Mutating a helical minibinder against a bacterial TIR domain protein

The starting design is a 70-residue minibinder that lays two helices against a TIR domain-containing protein from Reichenbachiellaceae. All structures here, and all verdicts on whether a change helps binding, are computed rather than measured.

Target: MIFYNPTDNDVLTKRIKYNPRSAFIMTQLGGAKTELLNDILSQLNSALNQNKIQFLDANSLVTGKDFLSKIWNLALSVPIGIAVLSETMQQTTVANIYYELGLMNALGKETVVIKTPNFKIPSDFIRTEYIKYDNSFGEKLESFLKQIFDQAEYYGVMADSLIAKPLLSIDYLRRAYLITQDDGYKNRAFEIINSNQFDEHTSMMVNSYFDL

Starting design: ETIEELEEEIEQVKEMIKSFKNMIKALENIDADDEERRDRQIEALRIFAGLLEKILKEMEEELEEMEAAQ

Here is the predicted structure of the unmutated complex.
Amino acid sequence: MIFYNPTDNDVLTKRIKYNPRSAFIMTQLGGAKTELLNDILSQLNSALNQNKIQFLDANSLVTGKDFLSKIWNLALSVPIGIAVLSETMQQTTVANIYYELGLMNALGKETVVIKTPNFKIPSDFIRTEYIKYDNSFGEKLESFLKQIFDQAEYYGVMADSLIAKPLLSIDYLRRAYLITQDDGYKNRAFEIINSNQFDEHTSMMVNSYFDL
Amino acid sequence: ETIEELEEEIEQVKEMIKSFKNMIKALENIDADDEERRDRQIEALRIFAGLLEKILKEMEEELEEMEAAQ
């Protein structure tokens, strides 16, 4: 699938360095955070660490000078997006989070919204999965993470069924590798690459998927 | 928050909306192999562009109020 960089309306032409097994945490970055927001972020960080998922936010990348291009590159590079929303946030903070979340959804990334109890979910979020911060938060967060890893296993099974379509098979293995960082998926993709006669440009593109 | 800060934030939100509209236009002009997936991507962009437009309108009203209070 071809996708455009949203900041300059160009077809994506630069190699993206992927961050396997990483989540883009989309939330308030500056200013005073409420105790409730800090509790959510602390529990989220603990759950991600327990599952060996890297916690990344907009401050996690070496910056270019263009904030929107930086957000674009981060969103493209990771498999998981987790928005954290609170009713105490300034409207510009909410706008930034909506932009990042919209981008992640448009890229087909696995997303969830965590919200404080009093944050009102817009009616437009009908198709967005959310988790309310309440007594069941930890269980629901772990269930979301399990669903993502189950999806990666499914991608591996799909790749096995696509012997006649090697580029599509490699794309499923890329998706599974991006979620899990499991070298088994990368090694299987190498076997398909080595078994087929791809032209030089196709080979370079496919190898870049795995930071080869 | 100062008037200058709010003006900068308004311009940033306008750029966000423009980027989503450009992505929609690009997706509409591609002969997509998976039209259902392409249409879902466009729908997501339209939904979030709409949310940003609502926030932008509120920010512009706030700016007018701050300027009138000067």

Both binder helices lie against the target helix running from Q91 to L107. From the first, M16 and F20 meet target Y99 and its neighbours. From the second, F48, L51 and I55 gather around target Y98, while I47, F48 and L51 reach the target loop carrying D124 and F125.

The first candidate is F48->T. Binder F48 rests against target Y98, L101, G102 and F125. Where this mutation is made, predicted affinity slips. Threonine reaches only G102, and binder I55 loses target V94. A small polar side chain probably leaves this hydrophobic patch poorly covered.

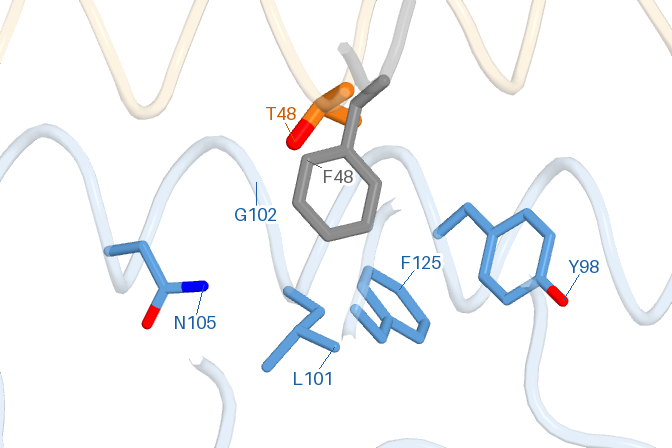
F48->T near target Y98, L101, G102 and F125, with the old side chain gray, the new one orange and target residues blue. Here and below, any dashes link polar atoms that lie close in one sampled model; the text follows the consensus of the predictions, so the two can differ.

Next comes E9->K + N22->S + I30->L. Binder E9 lies against target T92, and the other two have no lasting contact. With these mutations, modelled binding comes out about equal to the start, which is retained. K9 still meets T92, S22 grazes target P6 and L30 finds target M1, apparently with little net effect.

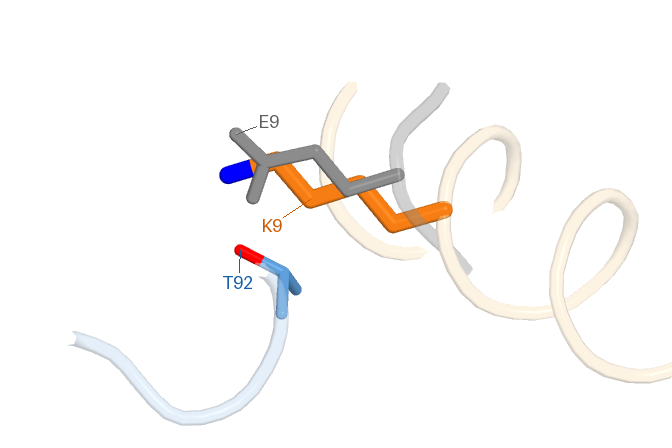
E9->K beside target T92.

F48->V replaces the ring between target Y98 and F125 with a branched aliphatic group. Taken alone, this variant is predicted to bind far less tightly than the start. Valine keeps target Y98, G102 and F125 but misses L101, suggesting that hydrophobicity without reach is insufficient. The contacts do not explain why it fares worse than threonine.

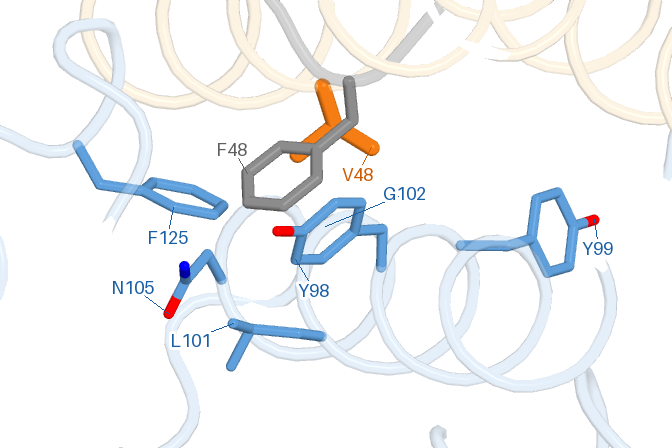
F48->V among target Y98, L101, G102 and F125.

E58->S changes a second-helix glutamate that only brushes target Q91. The binder bearing it is predicted to engage the target more tightly, and becomes the best design so far. Binder S58 and E62 both now hydrogen-bond to Q91. The shorter side chain may give this end of the helix room to settle around the glutamine.

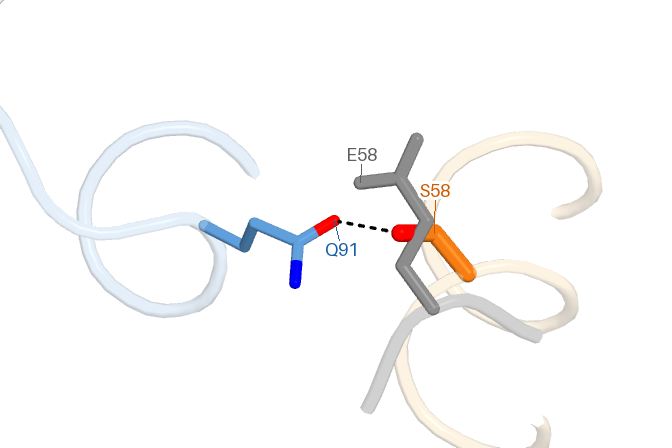
E58->S beside target Q91.

On that background, K54->R alters a lysine that forms a salt bridge with target D124. Computed affinity is neither gained nor lost, so lysine stays. Arginine makes the same bridge, and either positive group seems to serve.

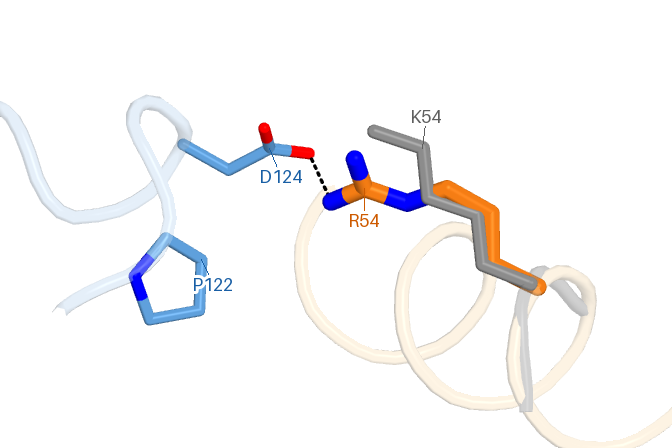
K54->R near target P122 and D124.

F48->M puts a flexible chain where the ring contacts target Y98, L101, G102 and F125. The computed result is much weaker binding than for the best design so far. Methionine misses L101, and binder E62 loses its bond to target Q91. The site probably wants a broad, flat ring, which can lie close over a glycine such as G102.

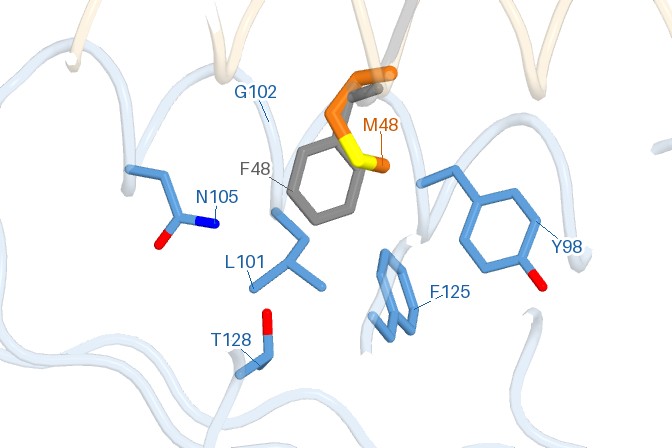
F48->M among target Y98, L101, G102 and F125.

E9->D + M16->F + I55->A changes residues that touch, respectively, target T92, target N96 and Y99, and target Q91, V94, A95 and Y98. Where all three are made, predicted affinity is preserved, and they are not carried forward. D9 stays against T92 but drops the hydrogen bond E9 makes in this background, F16 adds target L68, and A55 only skims Q91 and A95. Gains and losses may cancel.

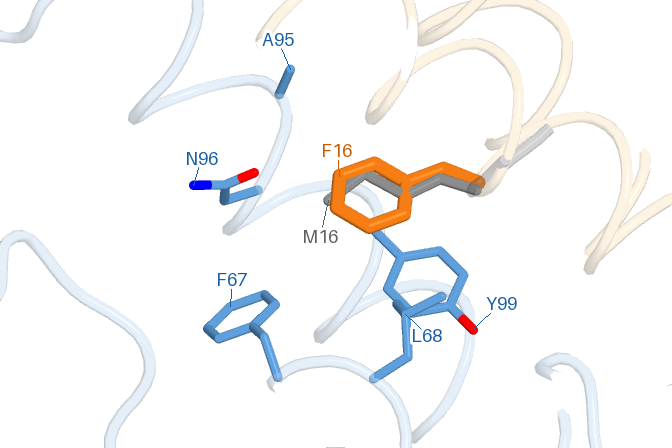
M16->F near target L68, N96 and Y99.

In V13->L + I30->W + F48->R, binder V13 grazes target A95, I30 has no stable partner, and F48 fills the patch by target Y98. With these mutations, predicted binding comes out far weaker than for the best design so far. No reliable bound arrangement emerges. Burying a charge at 48 is a plausible cause, though it is not isolated.

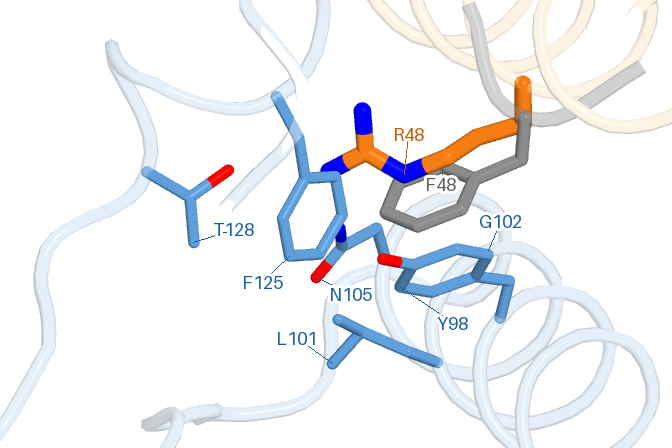
F48->R among target Y98, L101, G102 and F125.

L51->K replaces a leucine nestled against target Y98, P122, D124 and F125. This variant is expected to bind much less tightly than the best design so far. Lysine keeps only Y98 and P122, and binder I47 and K54 also lose D124. Despite the nearby acid, the position seems to need a nonpolar group to seat the target loop.

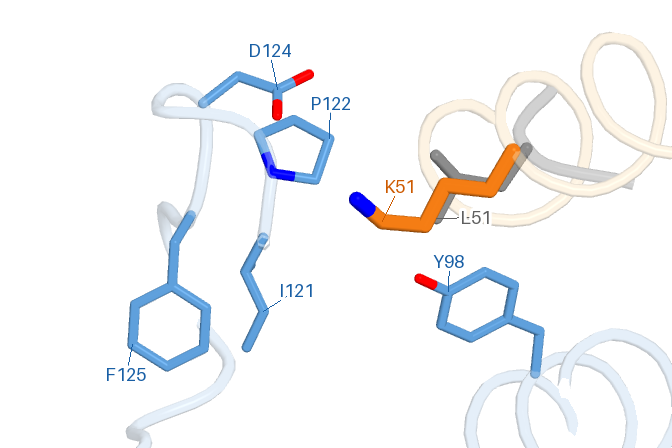
L51->K near target Y98, P122, D124 and F125.

L52->E changes the adjacent leucine, which lies on target A95 and Y99. In the model, the binder bearing it engages the target less tightly than the best design so far does. Glutamate keeps A95 and hydrogen-bonds to the Y99 backbone, which probably fails to repay the cost of taking a carboxylate out of water.

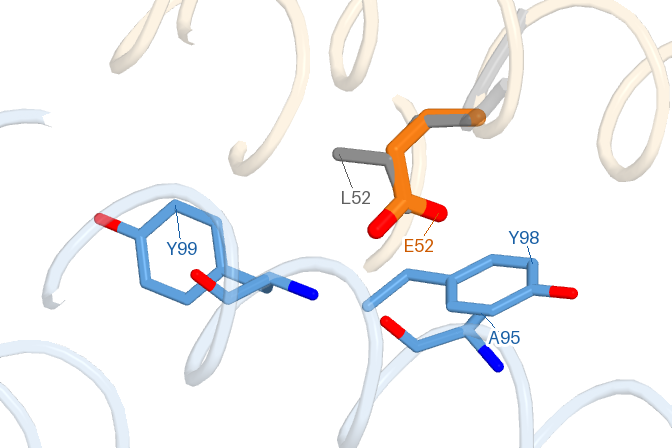
L52->E near target A95, Y98 and Y99.

E9->W puts a large ring where glutamate touches and hydrogen-bonds to target T92. As a result, predicted affinity is lost. Tryptophan contacts target T92 and N96 without that bond, and binder I55 and E62 both let go of target Q91. Its bulk may disturb the fit at this end.

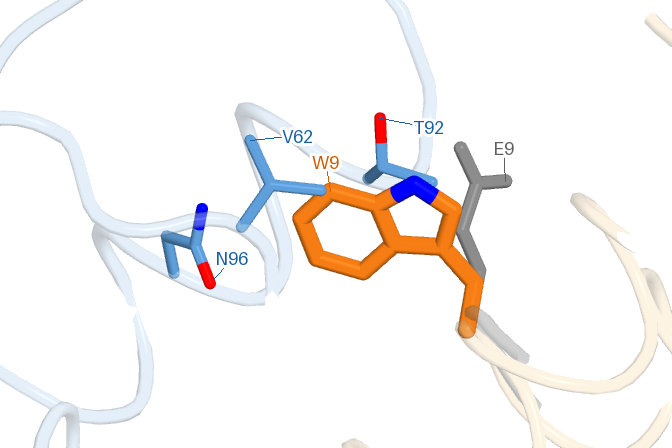
E9->W near target V62, T92 and N96.

L52->Y returns to the leucine on target A95 and Y99. The calculation gives far weaker binding, and the binder cannot be placed with confidence. The space against the target helix is probably too tight for tyrosine.

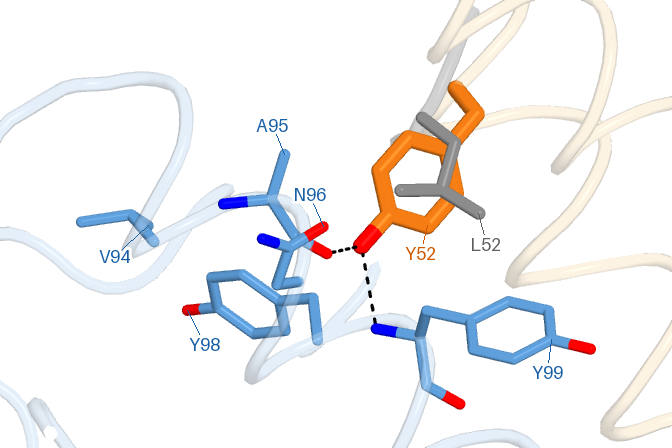
L52->Y near target A95, Y98 and Y99.

Q12->H alters a first-helix glutamine with no persistent target contact. Where it is made, predicted affinity climbs, and H12 joins S58 in the best design so far. Histidine leans on target F67 and hydrogen-bonds to target N96, while binder M16 gains target A95 and binder S19 sits closer against target Y99. The first helix seems to be better seated.

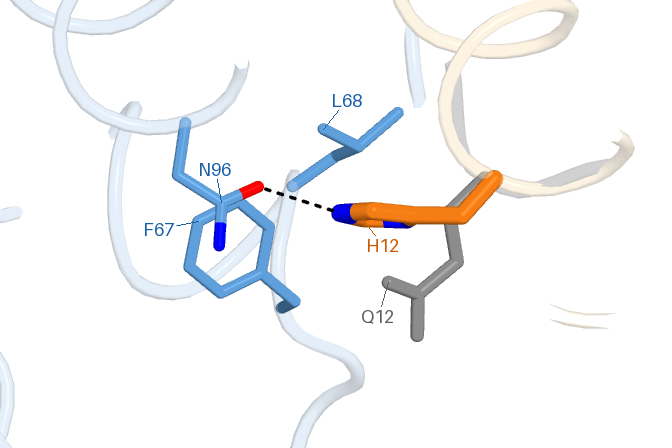
Q12->H near target F67, L68 and N96.

H12->N + M23->F + L45->F changes that histidine on target F67 and N96, a methionine on target L103 and a leucine on target A106. With the three together, modelled binding comes out stronger, and this becomes the best design so far. N12 gives up the histidine's contacts, F23 lies against target P6 and W72, and F45 stays on A106. Binder F48 adds target N105, and binder E43 rests against target R127. The new rings may outweigh the loss at 12, but no single mutation can be credited.

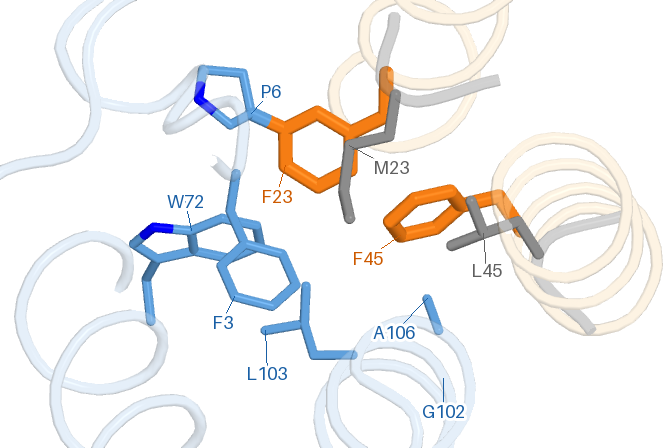
M23->F + L45->F near target P6, W72, L103 and A106.

F48->L + K54->L + S58->G exchanges the ring over target G102, the salt bridge to target D124 and the hydrogen bond to target Q91. This variant is predicted to bind far less tightly than the best design so far, and it finds no dependable placement. Losing the ring would fit the earlier results, although the other two mutations may contribute.

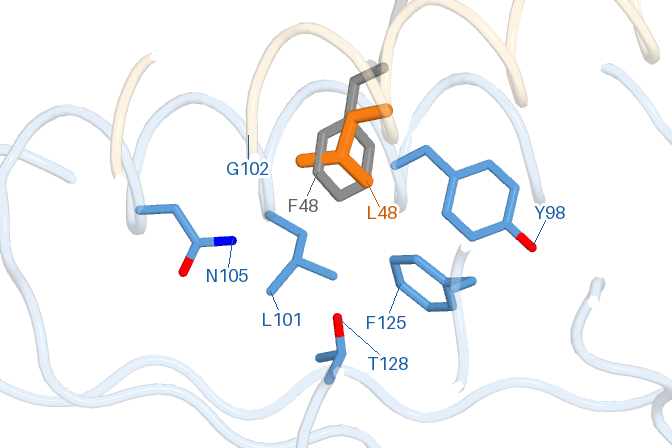
F48->L among target Y98, L101, G102, N105 and F125.

F23->M + F45->L + S58->E restores starting residues at positions touching target P6 and W72, A106, and Q91. The binder bearing them is computed to engage the target much less tightly than the best design so far does. M23 meets target P6 and L103 but not W72, and L45 keeps A106. Binder A44, F48 and I55 lose target A106, N105 and Q91, respectively. E58 still hydrogen-bonds to Q91, so looser packing is a likelier cause than a missing polar contact.

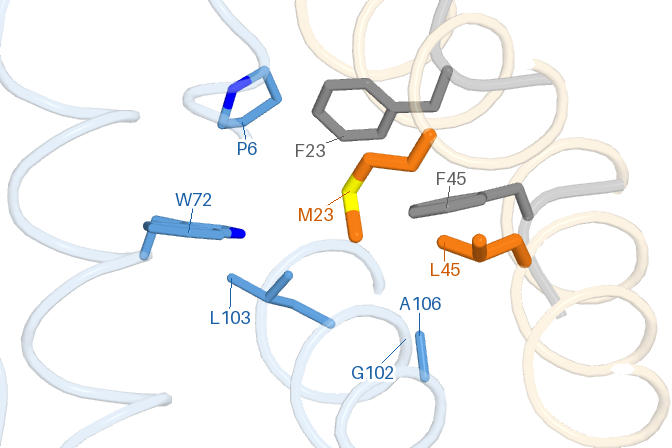
F23->M + F45->L near target P6, W72, L103 and A106.

In S19->V + R37->V + F48->K, binder S19 hydrogen-bonds to target Y99, R37 lies against target M1 and F3, and F48 covers the patch around target G102. As a result of these mutations, a great deal of predicted affinity is lost. There is no trustworthy complex to read contacts from. A charge in the hydrophobic centre is again a suspect, though not the only one.

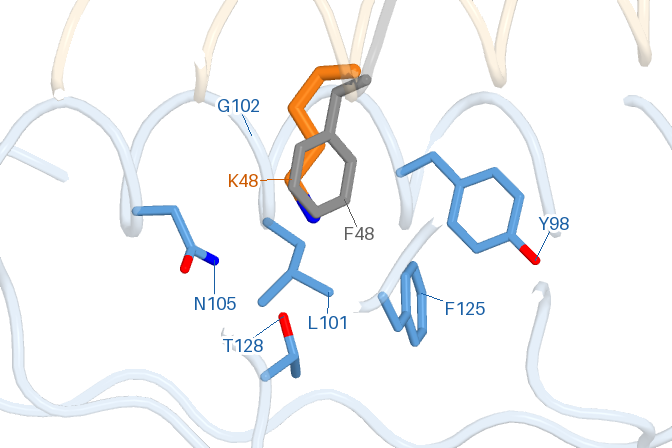
F48->K, laid onto the earlier design's pose, among target Y98, L101, G102, N105 and F125.

The best design overall carries Q12->N + M23->F + L45->F + E58->S. It has a confidently modelled interface and is predicted to bind far better than the start.

Its sequence: ETIEELEEEIENVKEMIKSFKNFIKALENIDADDEERRDRQIEAFRIFAGLLEKILKSMEEELEEMEAAQ

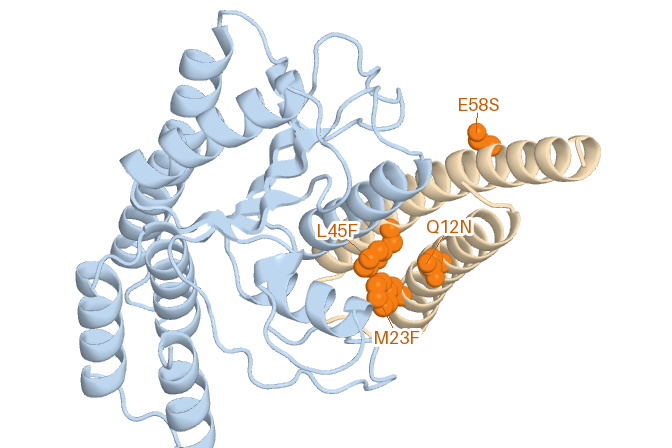
The whole final complex, with the target pale blue, the binder pale orange and side chains that differ from the start as orange spheres.

Against this target, the predictions favor a hydrophobic centre on the binder's second helix: phenylalanine at 48 over target G102 and between Y98 and F125, leucine at 51 against the target loop, and leucine at 52 on target A95 and Y99. Binder M16, S19 and F20 surround target Y99 from the first helix. Phenylalanines at 23 and 45, favored as part of a combination, extend the surface toward target P6, W72 and A106.

At the rim, they favor a small serine at binder 58 beside target Q91, and accept lysine or arginine at 54 opposite target D124. Histidine at binder 12 helps on its own, though the best design does without it. They argue against trading the ring at 48 for a smaller, flexible or charged group, placing charge at 51 or 52, and putting a bulky aromatic at 52 or 9.